# A nanobody against a bacterial acetyltransferase

Target acetyltransferase: MRSANPGFFRWYLKTLRKLYKQAKIIHQIKRDNPTVNIEDDVLIISPKNLVLGKNVVIQKGTILHCGGKSWSNYGGKITIGDNCEIGPYCVIYGAGEVEMKSGSGIAMGVRLLSQEIDAPRVWREGRSLSTSKLPLRFAKVVLEEGVWVGANAIILPGVTIGKGGGVAPGAIVHKDVPAFKMALAPPARIIRSTPPEHEEERL

Starting nanobody (numbered sequentially, not by an antibody scheme): QVQLVESGGGLVQAGGSLRLSCAASGFTSSNFNSYWYRQAPGKEREWVAAILVKLGSTEYADSVKGRFTISRDNAKNTVYLQMNSLKPEDTAVYYCYVASRSGYWGQGTQVTVSA

Here is the predicted structure of the unmutated complex.
């Protein structure tokens, strides 16, 4: 086998091409949406399926996945209304559609997931664990007007968060949240480092 | 450390007014939705009013519309609930909530409206 390093140069050129394509996508979106602020390292997949309102902020490292080949054959949609804010390092999977209505926002590290592997169906049918052949479930996620989703929360497929509703940091939400209601997460529990029987035995 | 401290409750006759305050400390609350909730004895906590920051609106439960006003003073990092034309059914412990917190409720402030 050849030990020459033309593979590095070809890899470097492919890498530059990928960066160029993503930069072109972001540039076109900013031209078409002059009030939108998109920070560094935002990744947008299938941008033709993305709809942006006015004064939207999308912070660093966020992934807007509007539909990919393997799960939805490029089908999907992400709609972000006016004055929405998306914190850094969020992931929005839009193959089952995701809508953030006006004035809604998500904090850092939030997952809005409109797609999942249909695990109950896998267990019933005894299918292979290969992800390329597993049954999939798609269901729309909706954040109504004025909703706020706290850091690192996970919104599962089919969930609607009603107007003015909220989601506490770290919550995993699998049911609708009514308007002006809050979905809470369990707080961390502080436990003893020494079993209680040691304290009693010492005397 | 983040704290929310409610104050301004008390005993008032029907038709009277009170102004509740919710002072936030340990964070700047102006970027987050702010809410008032109340809980009467033996009942579930219910929503009363909200400031929805990014939507740019104030919202009220039907039972208090026209009588209650939610507001904020950014310099004092404080949210207010002005309660006018008070009724005996407004008797409850009032709690504020700012959406930057994981389910934290202050200790609340008692409002009692006598006939």
């Amino acid at each position: 086998m050849r030990s020459a390093n033309p593979g590095f140069f070809r890899w470097y050129l492919k890498t530059l091409r990928k960066l160029y394509k993503q930069a072109k996508i972001i540039h076109q979106i900013k031209r078409d949406n002059p009030t939108v602020n998109i920070e560094d390292d935002v990744l947008i997949i299938s941008p033709k399926n993305l709809v942006l309102g006015k004064n939207v902020v999308i912070q660093k490292g966020t992934i807007l996945h509007c539909g990919g080949k393997s799960w939805s054959n490029y089908g999907g949609k992400i709609t972000i209304g006016d004055n929405c804010e998306i914190g850094p390092y969020c992931v929005i999977y839009g193959a089952g559609e995701v809508e953030m209505k006006s004035g809604s926002g998500i904090a850092m590290g939030v997952r809005l997931l409109s797609q999942e592997i249909d695990a109950p169906r896998v267990w019933r049918e005894g299918r292979s664990l290969s992800t390329s052949k597993l049954p999939l479930r798609f269901a729309k996620v909706v954040l109504e007007e004025g909703v706020w989703v706290g850091a690192n929360a996970i919104i599962l497929p089919g969930v609607t968060i009603g107007k003015g509703g909220g989601v506490a940091p770290g919550a995993i939400v699998h049911k609708d949240v009514p308007a002006f209601k809050m979905a809470l997460a369990p707080p961390a529990r502080i436990i003893r480092s020494t079993p209680p029987e040691h304290e009693e035995e010492r005397l | 450390q983040v704290q929310l401290v409610e104050s301004g409750g008390g005993l008032v006759q029907a038709g009277g007014s009170l102004r509740l305050s919710c002072a936030a400390s340990g964070f700047t609350s102006s970027n987050f939705n702010s809410y008032w909730y109340r809980q009467a004895p033996g009942k579930e906590r219910e929503w009363v009013a909200a400031i929805l920051v990014k939507l740019g609106s104030t919202e009220y439960a039907d039972s208090v519309k026209g009588r209650f006003t939610i507001s904020r003073d950014n310099a004092k990092n404080t949210v207010y609930l002005q309660m006018n034309s008070l009724k005996p059914e407004d008797t409850a412990v009032y709690y504020c909530y700012v959406a930057s917190r994981s389910g934290y409720w202050g200790q609340g402030t008692q409002v009692t409206v006598s006939a």

All structures and binding effects described here were predicted by computation, not measured.

## CDR2 and its neighbors

Step 1 applied L52→I + L55→D in CDR2 and was predicted to bind far more weakly than the starting nanobody, which served as the reference. Binder L52 had rested on target G164 and F180, and L55 on target S102 and E145. The variant could not be placed reliably. An aspartate beside the acidic E145 may have been repelled, though neither swap was tested alone.

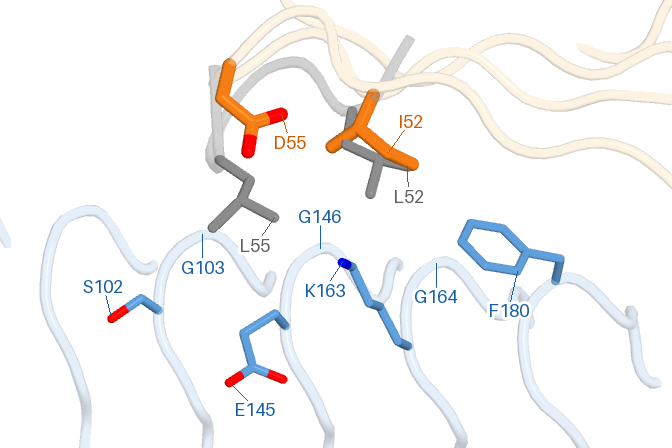
L52→I + L55→D near target S102, E145, G164 and F180, with old side chains gray, new ones orange and target residues blue. Here and below, any dashes link polar atoms that lie close in one sampled model; the text follows the consensus of the predictions, so the two can differ.

Step 2, F32→V + L52→D, was also strongly deleterious in the prediction, and no trustworthy complex emerged. F32 in CDR1 had made no consistent contact, so suspicion fell on position 52, where a charge replaced a hydrocarbon against the ring of target F180.

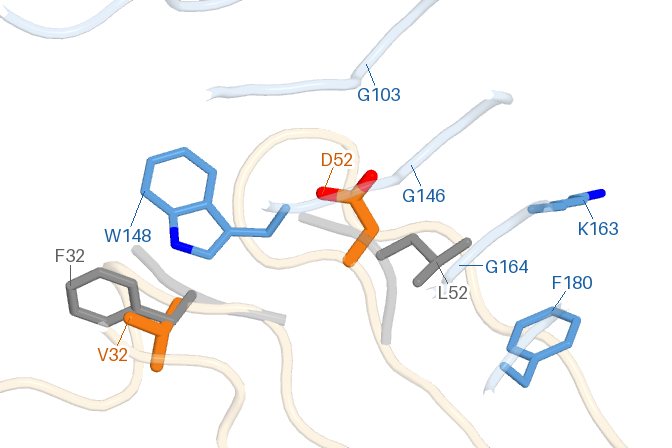
F32→V + L52→D laid onto the earlier design's pose, near target W148, G164 and F180.

In step 3, the CDR2 pair L52→I + E59→W was far inferior by the score. Binder E59 had formed a salt bridge with target K163 and leaned on F180. Tryptophan is bulkier and cannot supply that charge, a plausible cost, but the binding geometry was too uncertain to confirm it.

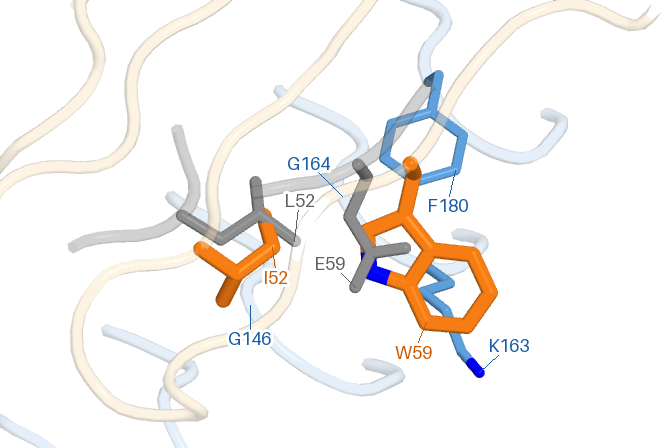
L52→I + E59→W beside target K163, G164 and F180.

Step 4 combined F32→P + A50→S + L52→I + E59→D and was expected to be a much weaker binder. The nanobody shifted on the target. Its I52 still met target G164 and F180, and S50 in CDR2 added a hydrogen bond to the F180 backbone, while P32 stayed clear. However, the shorter D59 lost the salt bridge to target K163, and binder K54 lost its own to target E85. Framework Y37 moved its hydrogen bond from the backbone of target F180 to that of M182. Keeping the charge at 59 was apparently not enough in this combination.

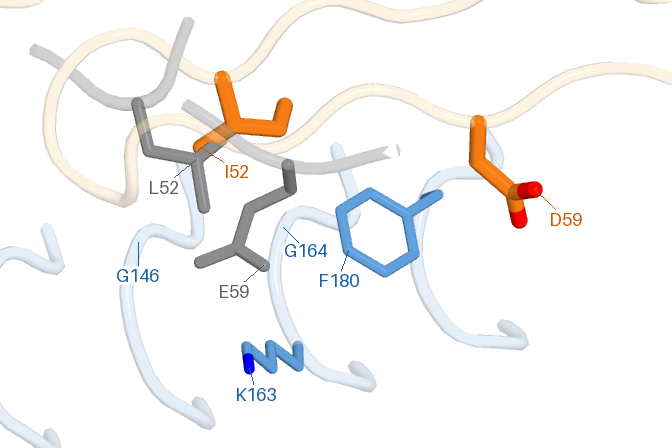
L52→I + E59→D, two of the step's swaps, near target K163, G164 and F180.

For step 5, Y35→V + L52→Y + L55→H + Y97→L was computed to be highly unfavorable, with no dependable placement. Binder Y35 in CDR1 and Y97 in CDR3 had both lain against target M182, and Y35 had hydrogen-bonded to the target G164 backbone. Removing those rings while adding rings to CDR2 probably spoiled the fit.

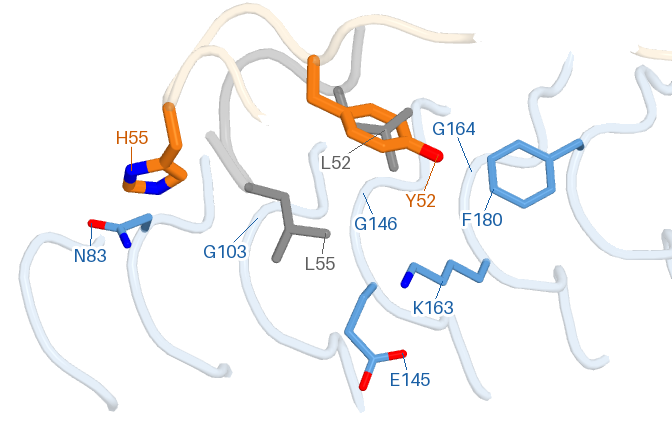
L52→Y + L55→H laid onto the earlier design's pose, near target E145, G164 and F180.

## The loops around target W148 and M182

Step 6, F32→L + S100→G, was predicted to bind more tightly and became the reference. Neither old residue had held a stable contact, and L32 did not either. G100 in CDR3 only grazed target W148, G150 and P169, while binder L55 picked up target G146. Glycine may have let the loop settle closer, but these small contact changes do not clearly explain the gain.

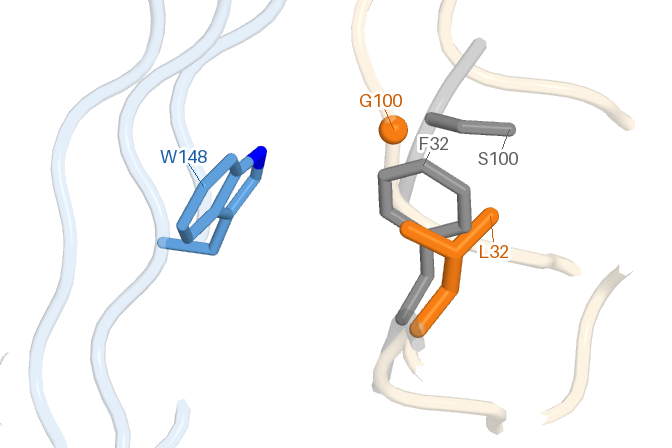
F32→L + S100→G near target W148.

Step 7 tried Y35→F + Y97→W, which was inferior by the score and was dropped. Binder F35 lay against target G164 and M182 but, lacking a hydroxyl, could not hydrogen-bond to the G164 backbone. The larger W97 kept target M182 and reached L184. The added packing may not have repaid the lost bond, or the larger ring may itself have fitted poorly.

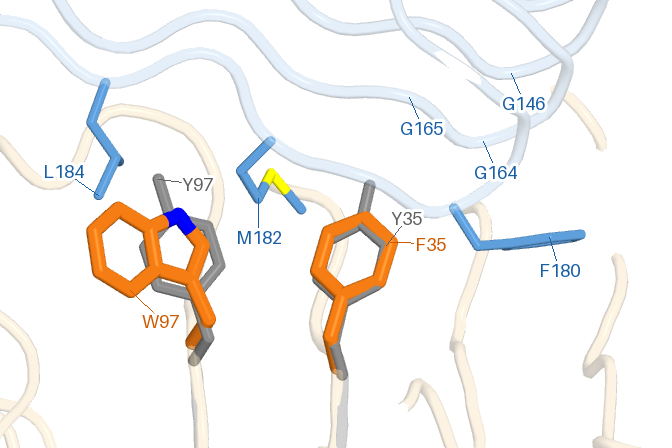
Y35→F + Y97→W beside target G164, M182 and L184.

A much weaker binder was expected from step 8, L52→N + K54→Y + E59→Q + Y97→W. The swaps removed the charges that had paired with target E85 and K163, and made the leucine facing target F180 polar. Without a credible model of the complex, the blame could not be divided.

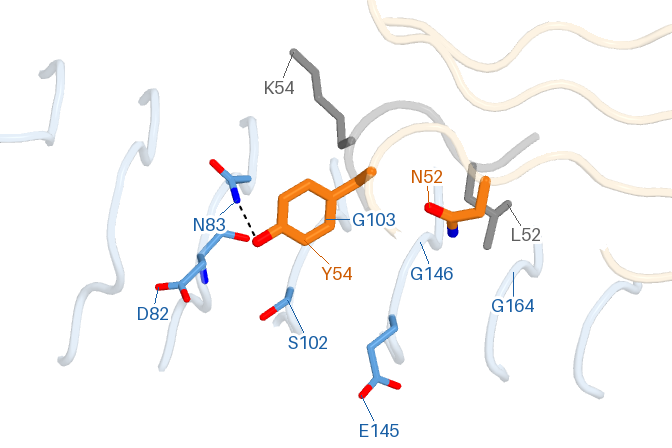
L52→N + K54→Y near target S102, G103 and G164.

Step 9, K54→N + A99→M + R101→F + G103→M, was computed to be favorable, and all four swaps were carried forward. The three old CDR3 residues had only brushed the target. Now binder M99 lay against target W148, G166 and M182, and binder M103 against A168, M182 and L184. Binder F101 met target A107 and formed a backbone-to-backbone hydrogen bond with A151, while binder G100 bonded through its backbone to W148.

In CDR2, N54 stayed against target G103 but gave up the salt bridge to E85, so that charge pair was dispensable here. Covering a largely nonpolar surface with hydrophobic side chains probably drove the gain, though no single swap can claim it.

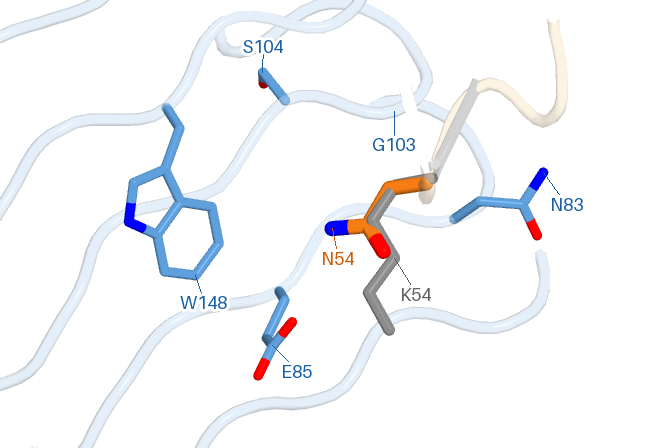
K54→N near target E85 and G103.

Step 10 made the CDR1 swaps T28→I + L32→S, which were predicted to be beneficial and gave the new reference. Position 28 had no lasting contact before or after, and S32 merely skimmed target W148. Elsewhere, binder N31 gained a hydrogen bond to target E85, L52 reached K163, and F101 met W148. The effect was probably indirect, through the way the loops sat.

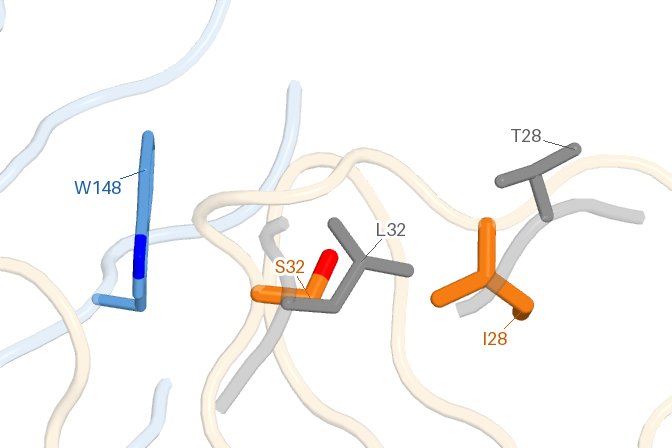
T28→I + L32→S near target W148.

## Contacts along target E85, G146 and W148

Step 11, N31→H + N33→Q + L55→S + M99→E, was far inferior by the score and yielded no reliable binding geometry. In CDR1, N31 had bonded to target E85 and N33 to the G146 backbone. Binder L55 had covered target S102 and E145, and M99 had nestled among W148, G166, V167 and M182. Burying a glutamate in that last, nonpolar site would probably be costly.

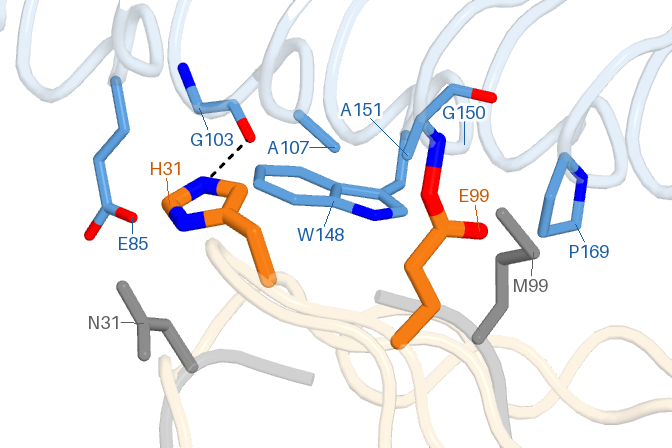
N31→H + M99→E near target E85 and W148.

Much weaker binding was also predicted for step 12, Y35→R + L52→I + Y97→A + F101→T. It stripped away both tyrosine rings on target M182 and the phenyl ring on target A107, M108 and W148. The position of the nanobody became uncertain, consistent with losing so much aromatic packing at once.

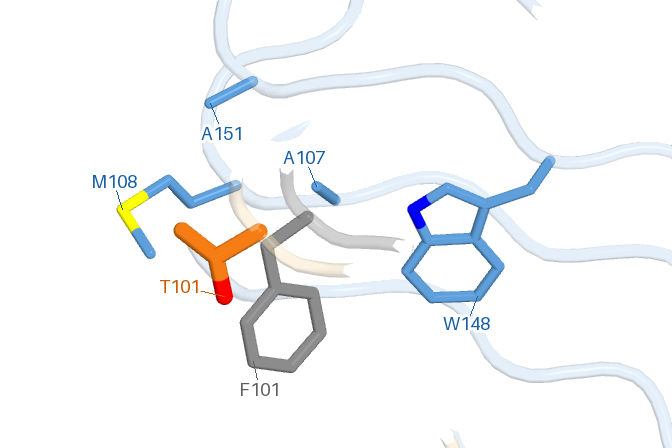
F101→T, one of the step's swaps, beside target A107, M108, W148 and A151.

Step 13, Y35→R + G100→N, was computed to be strongly unfavorable. Binder R35 hydrogen-bonded to the backbone of target G164 and G165 but lost the tyrosine's packing on G164 and M182. Binder N100 bonded to and rested on target W148, which glycine had only brushed, yet neighboring F101 lost target A107 and M108. The new hydrogen bonds seemed a poor trade for that nonpolar contact.

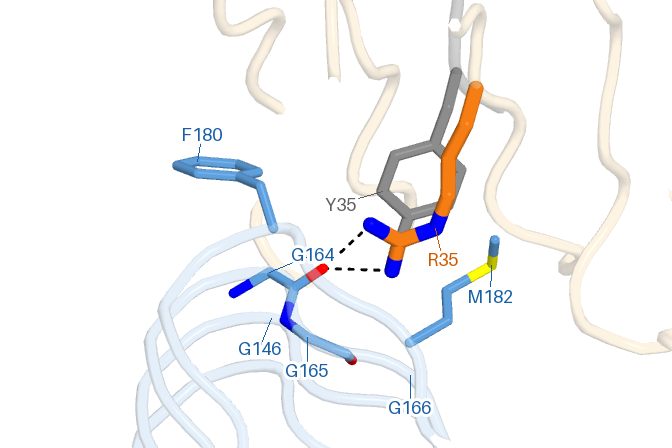
Y35→R near target G164, G165 and M182.

In step 14, N33→S + N54→T was expected to be a far weaker binder. The shorter S33 lost both the hydrogen bond to the target G146 backbone and the packing on W148. Binder N54 had by now bonded to target E85, whereas T54 bonded to the target G103 backbone. Binder N31 also let go of E85, and M99 and F101 lost some packing. The asparagines may have helped position the surrounding loops.

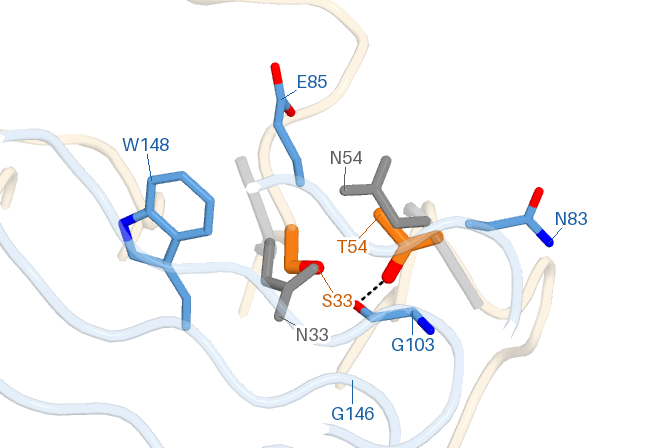
N33→S + N54→T near target E85, G103, G146 and W148.

Step 15, N31→H + F101→V, was predicted to be roughly neutral, and the reference was retained. Binder H31 preserved the hydrogen bonds to target E85 and W148 and added packing on E85. V101 lost target W148 but kept A107, M108 and the backbone bond to A151. Both positions appeared to tolerate substitutes that did similar jobs, although opposing effects could have canceled.

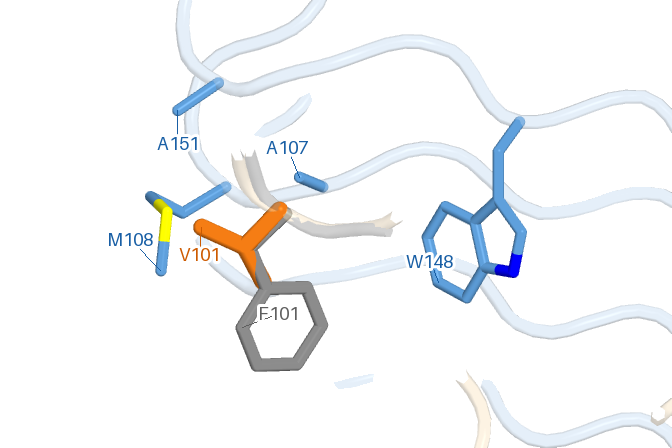
F101→V beside target A107, M108, W148 and A151.

Step 16, N31→Q + N33→G + L55→I + M99→T, was predicted to bind far more weakly. Binder I55 kept the leucine's contacts with target S102 and E145, but Q31 scarcely reached E85 and G33 lost G146 and W148. The short T99 held on to target W148 alone. Binder F101 also lost its bond to target A151, and M103 slipped off M182. The damage therefore seemed to lie in CDR1 and CDR3.

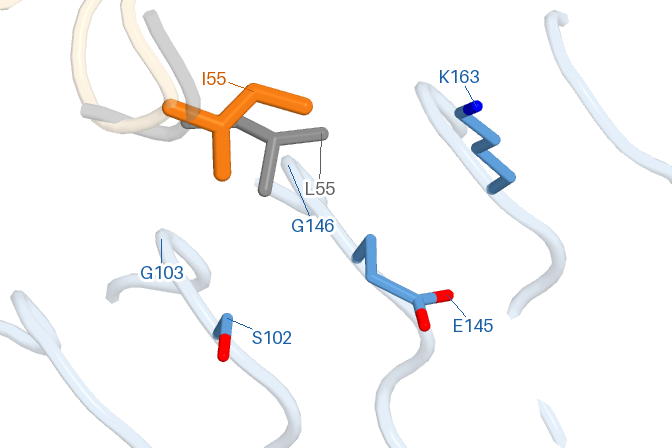
L55→I near target S102 and E145.

## The whole interface

The best design was the reference from step 10, carrying T28→I + F32→S + K54→N + A99→M + S100→G + R101→F + G103→M. It was predicted to bind far more tightly than the start, with a confidently modelled interface.

Final nanobody: QVQLVESGGGLVQAGGSLRLSCAASGFISSNSNSYWYRQAPGKEREWVAAILVNLGSTEYADSVKGRFTISRDNAKNTVYLQMNSLKPEDTAVYYCYVMGFSMYWGQGTQVTVSA

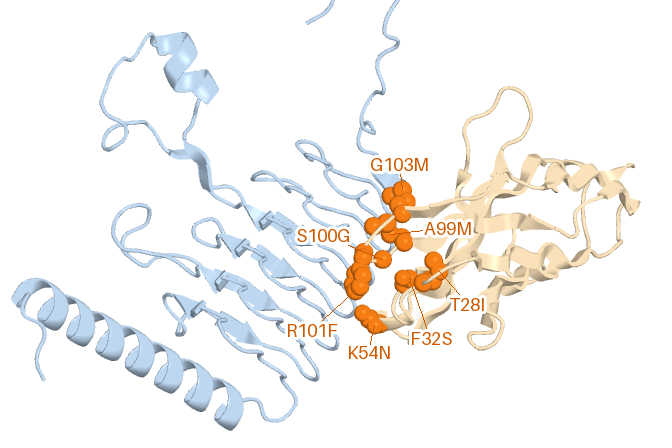
The final complex, with the target pale blue, the binder pale orange and side chains that differ from the start as orange spheres.

The predictions favored broad hydrophobic coverage, edged by hydrogen bonds to the target's backbone. Most of these preferences are inferred from combined swaps.

Target F180 was best served by binder W47, A50 and L52, with Y37 bonding to its backbone and E59 pairing with nearby target K163. Target M182 favored the tyrosines at binder positions 35, 37 and 97, with Y35 offering both a ring and a hydroxyl for the target G164 backbone. In CDR3, the predictions favored long nonpolar side chains at 99 and 103, glycine at 100, and phenylalanine or valine at 101 against target A107 and M108. Along the edge, they favored asparagine at binder 33 for the target G146 backbone, asparagine or histidine at 31 and asparagine at 54 for target E85, and leucine at 55.

The predictions argued against replacing binder L52, since every variant that did so fared far worse, even with isoleucine. They also disfavored changing N33, Y35 or E59, shortening M99, and putting charges where the nanobody covers nonpolar target surface.